# A Minibinder on the Fibronectin Domain of EphA2

The surface covered here is a patch of strands and loops on a fibronectin type-III domain of the human receptor tyrosine kinase ephrin type-A receptor 2. One target strand offers its exposed backbone to any partner that can lie alongside it. Around it are greasy side chains, glycines, and a mix of positive and negative charges, so a binder needs both a good fit and well-placed polar groups.

Target sequence: PPSAPHYLTAVGMGAKVELRWTPPQDSGGREDIVYSVTCEQCWPESGECGPCEASVRYSEPPHGLTRTSVTVSDLEPHMNYTFTVEARNGVSGLVTSRSFRTASV

The binder is a small protein with two helices, followed by a strand and a loop-rich tail.

Starting binder sequence: QSYADLSEKERDAAFERIRKKMEKIHQEALKEAEELKKQGVDEDEAFAELLAKRAKEEMKGEPRGQMWIFTAKPSGKGVTLDFSNQ

Co-folded model of the target and the binder:
Amino acid sequence: PPSAPHYLTAVGMGAKVELRWTPPQDSGGREDIVYSVTCEQCWPESGECGPCEASVRYSEPPHGLTRTSVTVSDLEPHMNYTFTVEARNGVSGLVTSRSFRTASV
Amino acid sequence: QSYADLSEKERDAAFERIRKKMEKIHQEALKEAEELKKQGVDEDEAFAELLAKRAKEEMKGEPRGQMWIFTAKPSGKGVTLDFSNQ
């Protein structure tokens, strides 16, 4: 099974963020790694969190990604976002890691 | 010049310019960190330091405000980004 995606970097600007990472250090012995990106938002005042609003856009469908970057747009101002990137391969079908981050725009 | 003063088109153009700069910086920091690992330096710390250094240099001359650059360090079962801004 793959290890976690590595060197996850986020560059945010206004209502957009680009997420970029490198393939897992341990691919689990396969070359068919795919990634999924999930999004959570938290309101700074209350600390309440939930799934990101449907208005959030991705430059490619966030599940089944084969590239190691994706741009997320239409983010709300003054909102904390957390993006998680998971890797898996076709042999195991297992998700062995995830990434967590909090973002405010 | 501030991002707040830019039109939406100008902001989009700046984002794309910065995104391409950061793509290059990410690749360069990774390669340098791998070389430092061969010398016994912690690769994850080296990557974070190199990325921050190169990003600071490349962002000179770009519009100020509302731009954030974050990196994640491995921890436990995953990678955590420390992202703090409005």
């Amino acid at each position: 099974p793959p290890s976690a995606p590595h060197y996850l970097t986020a560059v945010g600007m206004g209502a957009k963020v680009e997420l970029r990472w490198t393939p897992p250090q341990d691919s689990g012995g396969r070359e068919d790694i795919v990634y999924s990106v999930t999004c959570e938002q938290c309101w700074p005042e209350s600390g309440e969190c939930g799934p990101c609003e449907a208005s959030v856009r991705y430059s490619e469908p966030p599940h089944g990604l084969t590239r190691t970057s994706v741009t997320v747009s239409d983010l709300e101002p003054h909102m904390n976002y957390t993006f998680t990137v998971e890797a898996r391969n076709g042999v195991s079908g297992l998700v062995t890691s995830r990434s967590f981050r909090t973002a405010s725009v | 010049q501030s991002y707040a003063d830019l039109s939406e088109k100008e902001r989009d153009a700046a984002f794309e310019r910065i995104r391409k700069k950061m793509e290059k910086i990410h690749q360069e920091a990774l390669k340098e960190a791998e070389e430092l690992k061969k010398q016994g330096v912690d690769e994850d710390e080296a990557f974070a330091e190199l990325l921050a250094k190169r990003a600071k240099e490349e962002m000179k001359g770009e519009p100020r405000g509302q731009m954030w650059i974050f990196t994640a360090k491995p921890s436990g079962k995953g990678v955590t980004l420390d992202f703090s801004n409005q």

In the starting model, binder strand residues 66 to 72 run beside target residues Leu8 to Gly14, joined by hydrogen bonds between the two backbones. Binder helix 1 crosses the neighboring surface: its Phe15 lies against target Met13, Lys16, Val17, Glu18 and Thr71, while its His26 reaches target Tyr7 and Arg20. Binder helix 2 adds Phe47, against target Tyr7.

The structures and the binding verdicts below are all calculated; no experiment has tested them. Each mutant is compared with the running best, and its changes are carried forward only if it is predicted to bind better.

## p.Phe70Gln + p.Thr71Ser

Both changes fall on the binder strand. Phe70 pairs through its backbone with target Ala10, and Thr71 rests on target Thr9. One change swaps an aromatic ring for a polar amide; the other trims a methyl group.

The double mutant outperforms the starting design in silico and becomes the running best. Gln70 keeps the backbone pairing, and its side chain adds a hydrogen bond to the backbone of target Arg101. Ser71 has only light contact with target Leu8 and Thr9. The new hydrogen bond is a plausible source of the gain, but the changes were made together and their effects cannot be separated.

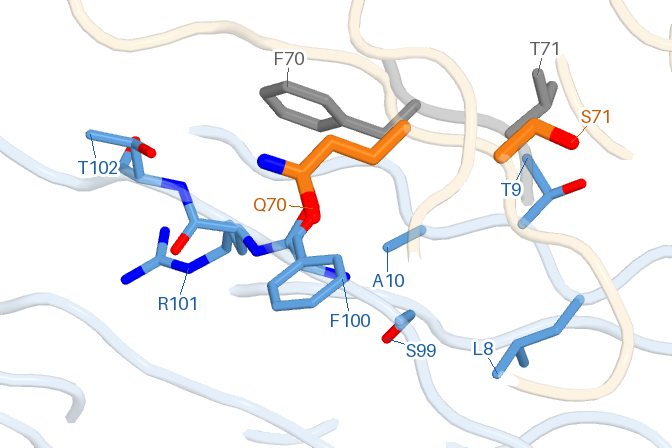
Close-up of p.Phe70Gln + p.Thr71Ser, with the old side chains in gray, the new ones in orange, and target residues including Thr9, Ala10, Phe100 and Arg101 in blue. Dashes in these pictures mark polar contacts in a single prediction; a bond that most other predictions lack is treated as absent in the text.

## p.His26Arg

Binder His26 sits on helix 1. Its side chain hydrogen-bonds to the backbone of target Tyr7 and lies against target Arg20 and Trp21. Arginine is longer and carries a firm positive charge.

This mutant is a poorer predicted binder, so His26 stays. Arg26 actually reaches more of the target, with hydrogen bonds to the backbone of Tyr7 and Trp21 and to Thr9 and Thr22. It also still lies against target Arg20, and the likely cost is placing one positive charge beside another.

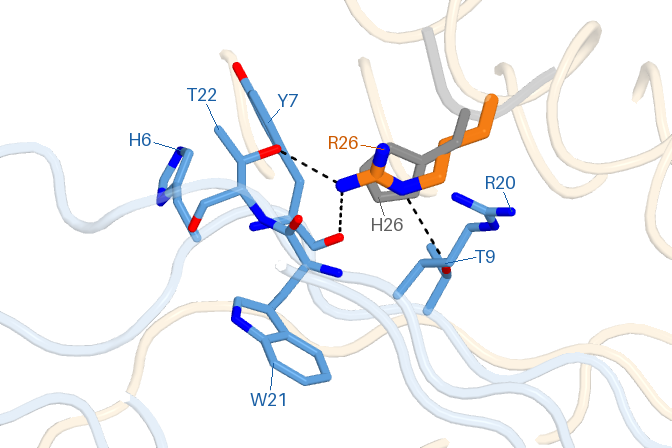
Close-up of p.His26Arg, with target residues Tyr7, Thr9, Arg20, Trp21 and Thr22.

## p.Gln66Gly

Binder Gln66 lies in the loop leading into the strand, where its backbone pairs with that of target Gly14. Glycine removes the side chain altogether.

The change is predicted to be tolerated: the mutant ranks level with the running best, which is kept. The pairing with Gly14 gives way to loose contact, while binder Tyr3 gains a hydrogen bond to the backbone of the same glycine. Since the Gln66 side chain had no listed role at the interface, its loss probably matters little.

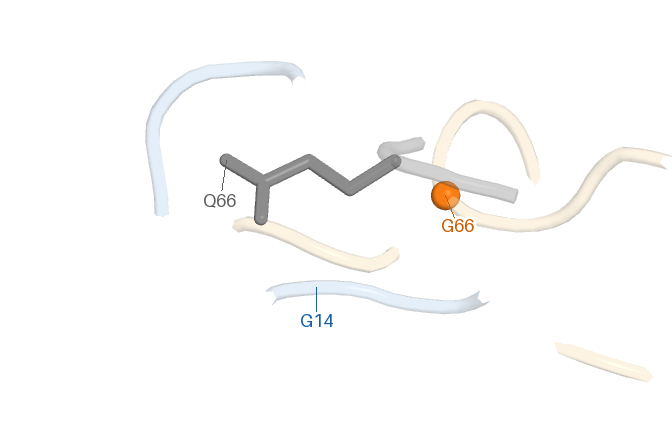
Close-up of p.Gln66Gly, with target residue Gly14.

## p.Met67Asn

Binder Met67 opens the strand, in light contact with target Gly12 and Met13. Asparagine replaces a flexible, greasy side chain with a shorter, polar one.

In silico, the mutant underperforms the running best, and Met67 is retained. Asn67 touches the same target residues just as lightly, so the direct contacts say little. A polar amide is probably a weaker match for the greasy side chain of target Met13. The neighboring Gln66 pairing with target Gly14 also disappears, but p.Gln66Gly lost it too without a clear penalty.

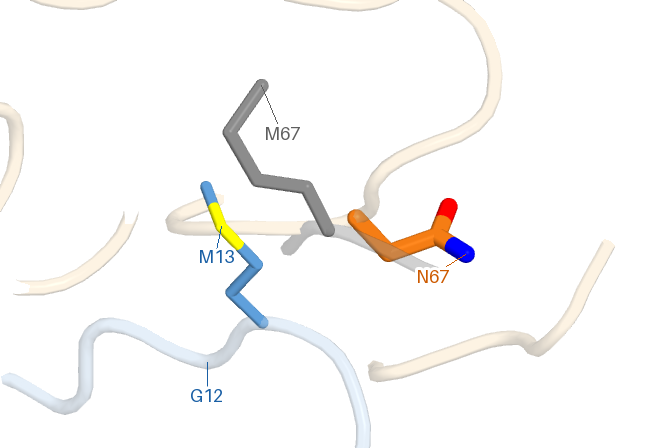
Close-up of p.Met67Asn, with target residues Gly12 and Met13.

## p.Glu23Asp

Binder Glu23, on helix 1, lies against target Arg20. Aspartate keeps the negative charge on a side chain one carbon shorter.

The mutant is expected to be a weaker binder, and Glu23 remains. This is surprising at first sight, because Asp23 still lies against Arg20 and now forms a salt bridge with it. Elsewhere, though, binder Arg19 loses its salt bridge with target Glu18. That loss may offset the gain, though the contacts do not settle the matter.

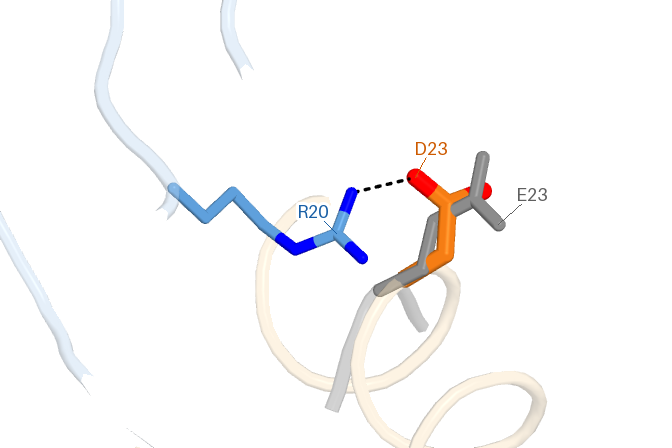
Close-up of p.Glu23Asp, with target residue Arg20.

## p.Phe15Met

Binder Phe15 sits on helix 1 against target Met13, Lys16, Val17, Glu18 and Thr71. Methionine is also greasy, but it is slender and flexible where phenylalanine is broad and flat.

The change is predicted to be strongly damaging, and the running best is unchanged. Met15 keeps most of these neighbors but loses target Thr71, and binder Arg19 gives up its salt bridge with target Glu18. The likely reason is that a thin chain cannot fill the space of an aromatic ring.

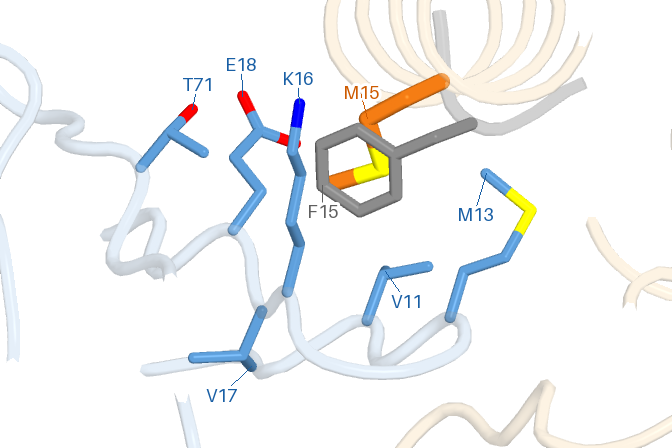
Close-up of p.Phe15Met, with target residues Met13, Lys16, Val17, Glu18 and Thr71.

## p.Trp68Tyr

Binder Trp68 lies in the middle of the strand. Its backbone pairs with target Gly12, and its large ring system rests on the same glycine. Tyrosine is still aromatic but smaller, and it carries a hydroxyl group.

This mutant is a better predicted binder and becomes the running best. Tyr68 keeps the backbone pairing, while the packing on Gly12 is no longer registered. No new contact accounts for the improvement; a smaller ring may simply sit more comfortably here.

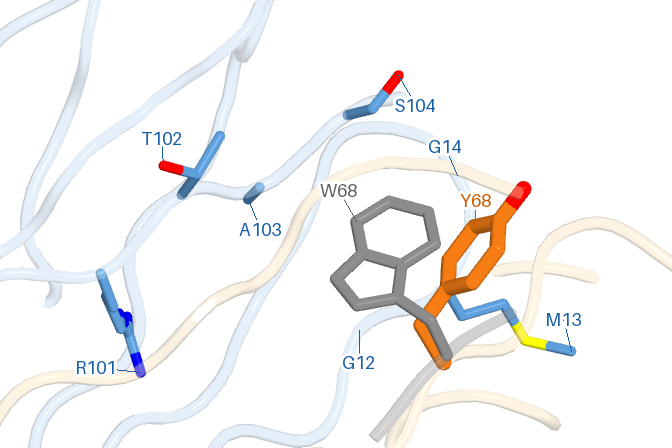
Close-up of p.Trp68Tyr, with target residues Gly12, Met13, Thr102 and Ser104.

## p.Phe15Leu + p.Asn85Gly

Phe15 is changed again, this time to leucine, which is greasy but compact. In the running best it lies against target Lys16, Val17, Glu18 and Thr71. The second change is in the binder's tail, where Asn85 has no steady contact with the target.

The pair is expected to make a much weaker binder, and neither change is kept. Leu15 packs only on target Met13, and Gly85 still makes no steady contact. The lost aromatic surface at position 15 is the likelier cause, in line with p.Phe15Met, though the tail change cannot be excluded.

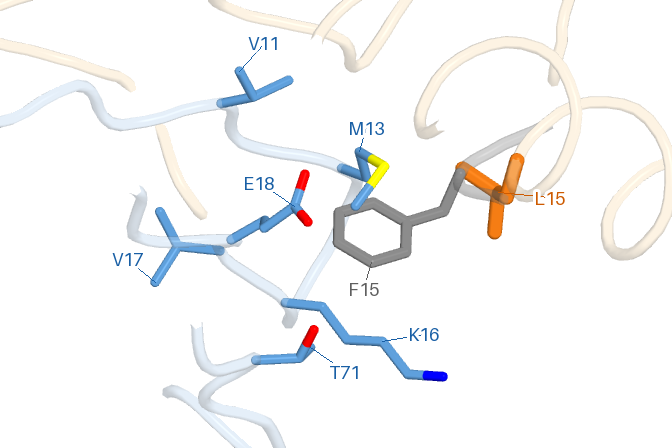
Close-up of p.Phe15Leu from the double mutant, with target residues Met13, Lys16, Val17, Glu18 and Thr71.

## p.His26Arg, with Tyr68 in place

The same change is now made in the new running best. His26 still hydrogen-bonds to the backbone of target Tyr7, and it lies against target Thr9 and Arg20.

Again the change is predicted to be damaging, and histidine stays. Arg26 keeps the bond to Tyr7, adds hydrogen bonds to target Thr9 and Thr22, and packs on Thr9 and Trp21. As before, extra hydrogen bonds do not bring a better ranking. Added positive charge in the neighborhood of target Arg20 remains a reasonable explanation.

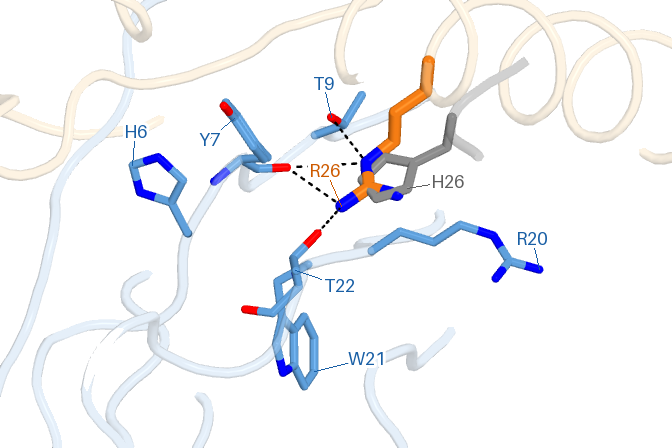
Close-up of p.His26Arg in the Tyr68 background, with target residues Tyr7, Thr9, Arg20, Trp21 and Thr22.

## p.Arg19Lys

Binder Arg19, on helix 1, forms a salt bridge with target Glu18 and packs on it, but it also sits close to the like charge of target Arg20. Lysine keeps the positive charge on a different, slimmer end group.

The prediction is a tie, so the running best stands. Lys19 still packs on Glu18, and a hydrogen bond to target Thr71 appears in place of the salt bridge. Keeping a positive charge near Glu18 probably explains why so little changes.

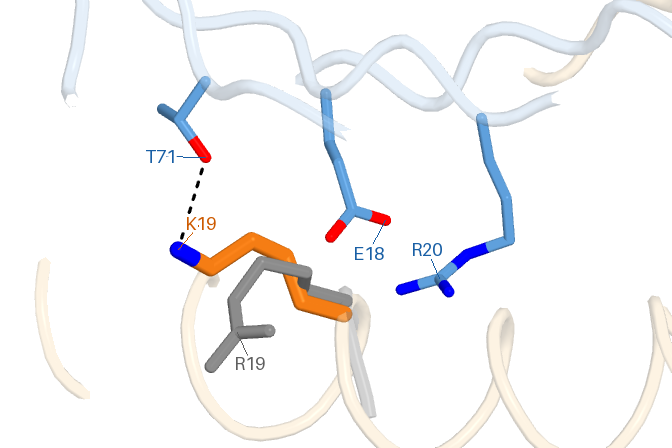
Close-up of p.Arg19Lys, with target residues Glu18, Arg20 and Thr71.

## p.Ala72Gly + p.Phe83Leu

Binder Ala72, just past the strand, pairs through its backbone with target Leu8. Phe83, in the tail, packs on target Ala10. Both changes make the side chain smaller.

Together they underperform by a wide margin in silico, and both are dropped. The backbone of Gly72 now bonds to target Arg98 instead of Leu8, and Leu83 has no steady contact with the target. Lost packing by the aromatic ring is one likely factor, but the two effects cannot be told apart.

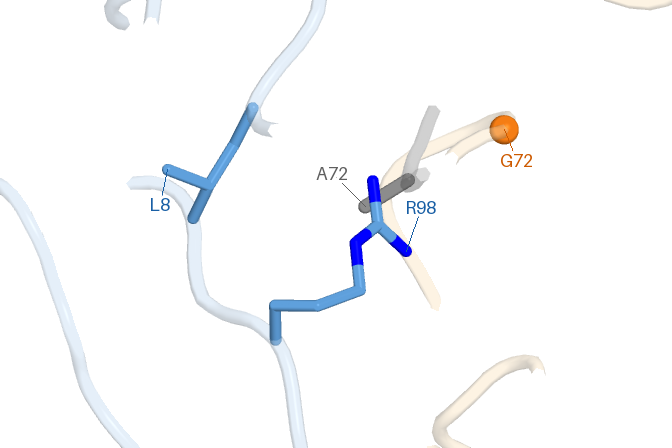
Close-up of p.Ala72Gly from the double mutant, with target residues Leu8 and Arg98.

## p.Val79Ile + p.Leu81Glu

These changes are both in the binder's tail. Val79 pairs through its backbone with that of target Arg98, while Leu81 lies loosely near target Phe100. The first change adds a little greasy bulk; the second replaces a greasy side chain with a negative charge.

The double mutant is predicted to be a far weaker binder, and the running best stays. Ile79 keeps only slight contact with Arg98, and Glu81 has no steady contact. A charged group is a poor substitute for leucine near an aromatic ring, which may contribute, but the share of each change is unknown.

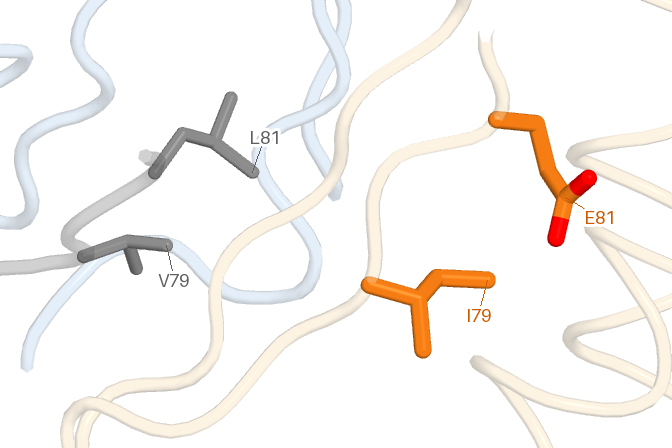
Close-up of p.Val79Ile + p.Leu81Glu, with the old binder laid onto the new pose and no target residue close enough to be drawn.

## p.Phe47Ser

Binder Phe47, on helix 2, packs on target Tyr7 and Thr9. Serine takes away the ring and leaves a small polar side chain.

The change is predicted to be severely damaging, and Phe47 is kept. The model does not place this mutant on the target with any confidence, so no new contacts can be read from it. Presumably serine is too small and too polar to replace the ring's greasy contact.

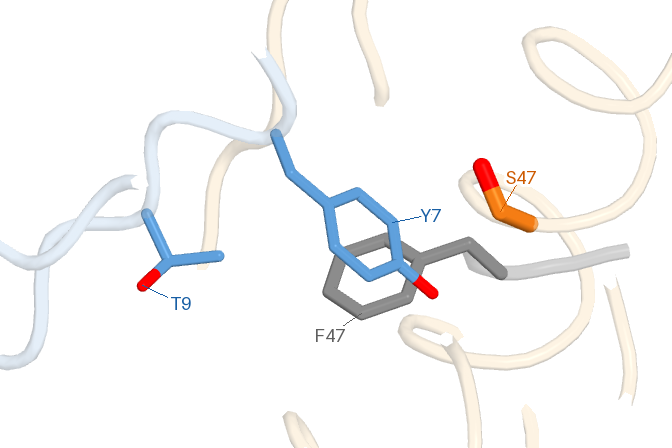
Close-up of p.Phe47Ser, with target residues Tyr7 and Thr9.

## p.Glu23Asp, with Tyr68 in place

This change, too, returns in the newer background. Glu23 again lies against target Arg20, and aspartate again shortens the side chain without altering its charge.

The mutant is a much poorer predicted binder, a heavier loss than before, and glutamate stays. Asp23 once more forms the salt bridge with Arg20. This time binder His26 and Phe47 both lose their packing on target Thr9. The shorter side chain may favor a slightly different fit, but the contacts do not fully explain the size of the drop.

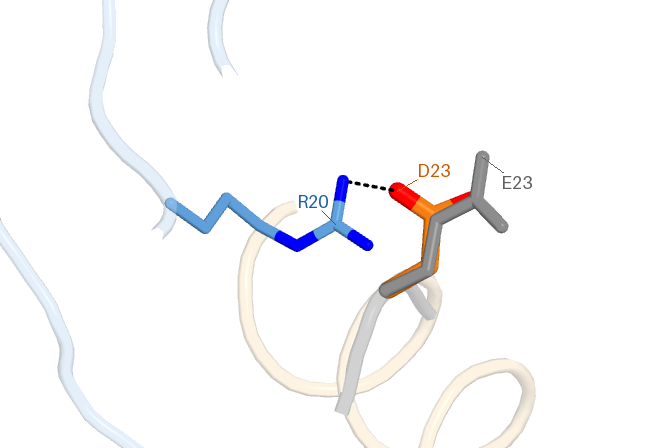
Close-up of p.Glu23Asp in the Tyr68 background, with target residue Arg20.

## p.Ala14Met + p.Ala72Val

Binder Ala14, on helix 1, packs on target Met13, and Ala72 pairs through its backbone with target Leu8. Both changes add greasy bulk.

The combination is expected to bind less well, and the alanines remain. Nothing in the direct contacts foretells this: Met14 still packs on Met13, while Val72 keeps its pairing and also packs on Leu8. Crowding is possible, but the model shows no clear cause and does not say which change is responsible.

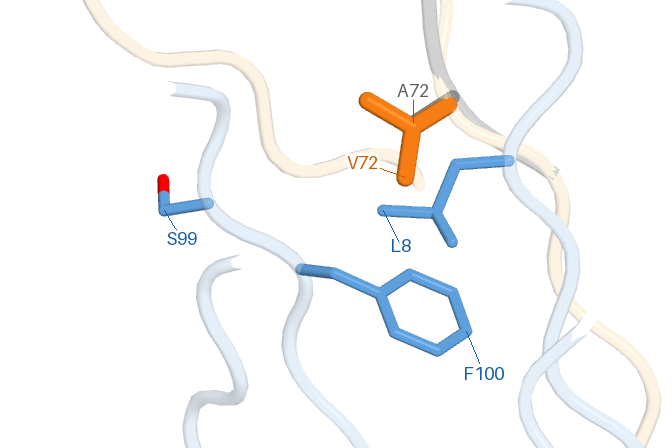
Close-up of p.Ala72Val from the double mutant, with target residues Leu8, Ser99 and Phe100.

## p.Met67Val + p.Ser71Pro

Two strand positions change here. Met67 lies lightly against target Gly12 and Met13, and Ser71 is in similarly light contact with target Leu8 and Thr9. Valine is greasy and compact, whereas proline is rigid.

The double mutant underperforms badly in silico, and the running best is unchanged. Val67 packs on Met13, and Pro71 stays as loosely placed as serine was. Gln66 loses its backbone pairing with target Gly14, and Phe47 its packing on Thr9. Proline generally fits poorly within a strand, which makes it the likelier culprit, though not a proven one.

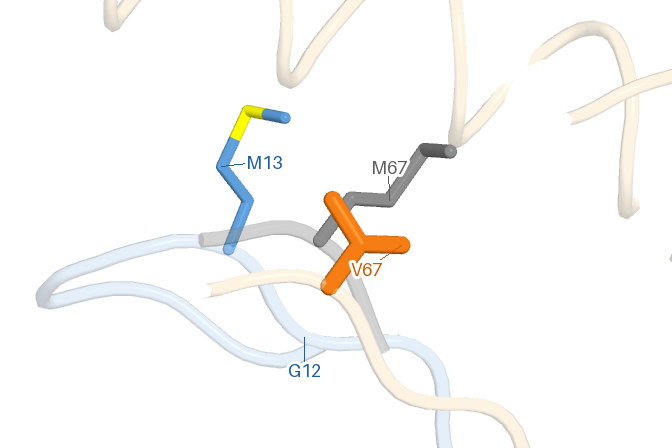
Close-up of p.Met67Val from the double mutant, with target residues Gly12 and Met13.

## p.Leu30Ile

Binder Leu30, on helix 1, packs on target Tyr7. Isoleucine has the same atoms in a different branching pattern, so greasiness hardly changes while shape does.

The change is predicted to be advantageous, and this mutant becomes the running best. Ile30 packs on Tyr7 just as leucine did. The binder shifts slightly in its pose, and Phe47 no longer packs on target Thr9. The contacts do not explain the gain; a subtly better fit of shape is only a guess.

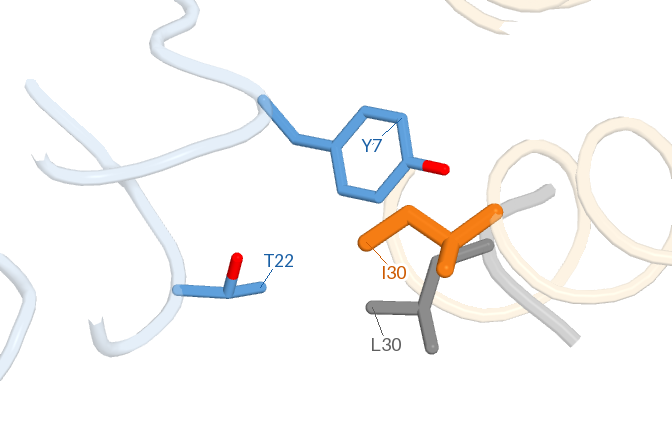
Close-up of p.Leu30Ile, with target residues Tyr7 and Thr22.

## p.Phe15Glu + p.Pro74Tyr

Phe15 is tested once more, now with a negatively charged replacement. It packs on target Lys16, Val17, Glu18 and Thr71. Pro74, in the loop after the strand, packs on target Arg98 and becomes tyrosine.

The pair is predicted to be highly damaging, and neither change is carried forward. Glu15 forms a salt bridge with target Lys16, but binder Asp12 loses its own with the same lysine. Tyr74 moves to target His6. The likely problem is that a charge replaces a broad greasy contact, although the change at position 74 may contribute.

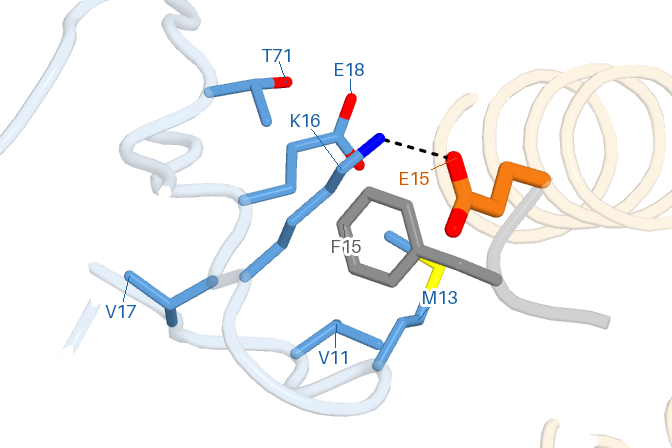
Close-up of p.Phe15Glu from the double mutant, with target residues Met13, Lys16, Val17, Glu18 and Thr71.

## p.Tyr3Phe

Binder Tyr3, in the loop before helix 1, packs on target Met13 and Gly14. Phenylalanine keeps the ring and removes only the hydroxyl group.

This mutant is a poorer predicted binder, so tyrosine stays. Phe3 packs on the same target residues, while binder Ala14 loses its contact with Met13. The missing hydroxyl may matter, but the contacts do not show how.

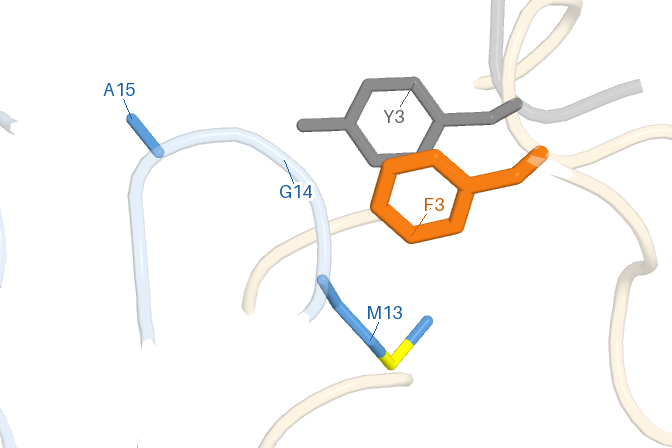
Close-up of p.Tyr3Phe, with target residues Met13, Gly14 and Ala15.

## The design that emerges

The overall best is the p.Leu30Ile mutant, which carries p.Phe70Gln + p.Thr71Ser, p.Trp68Tyr and p.Leu30Ile together. It is predicted to be a far stronger binder than the starting design.

Final binder sequence: QSYADLSEKERDAAFERIRKKMEKIHQEAIKEAEELKKQGVDEDEAFAELLAKRAKEEMKGEPRGQMYIQSAKPSGKGVTLDFSNQ

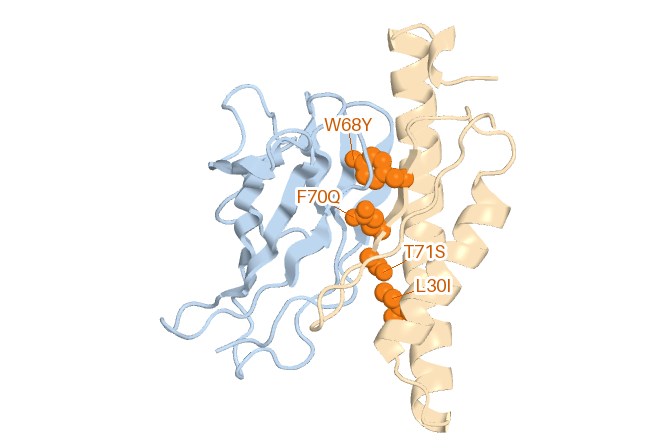
The whole final complex, with the target in pale blue, the binder in pale orange, and the side chains that differ from the start shown as orange spheres.

## What this target wants from a binder

The predictions favor a binder strand laid along target residues Leu8 to Gly14, held by backbone pairing. Along that strand, they favor tyrosine over tryptophan at position 68, and glutamine at 70 together with serine at 71. Methionine at 67 ranks above asparagine; valine there was tried only alongside proline at 71, so it remains unjudged. The pairing at position 66 seems dispensable.

On helix 1, position 15 calls for a broad aromatic side chain. Methionine alone falls far short of phenylalanine, and leucine and glutamate do so in company with other changes. Position 26 prefers histidine to arginine, position 23 prefers glutamate to aspartate, and position 30 prefers isoleucine to leucine. Position 19 accepts either arginine or lysine near target Glu18. On helix 2, phenylalanine at 47 provides a greasy contact with target Tyr7 that serine cannot replace. In the loop before helix 1, tyrosine at 3 is favored over phenylalanine.

The predictions advise against shrinking or charging the side chain at position 15, adding positive charge near target Arg20, and judging a change by its new bonds alone: both arginine at 26 and aspartate at 23 gain polar contacts and still rank lower. Caution also seems wise with proline in the strand, added bulk at 14 and 72, and changes at 79, 81 and 83, although those were tested only in pairs and the blame within each pair is unresolved.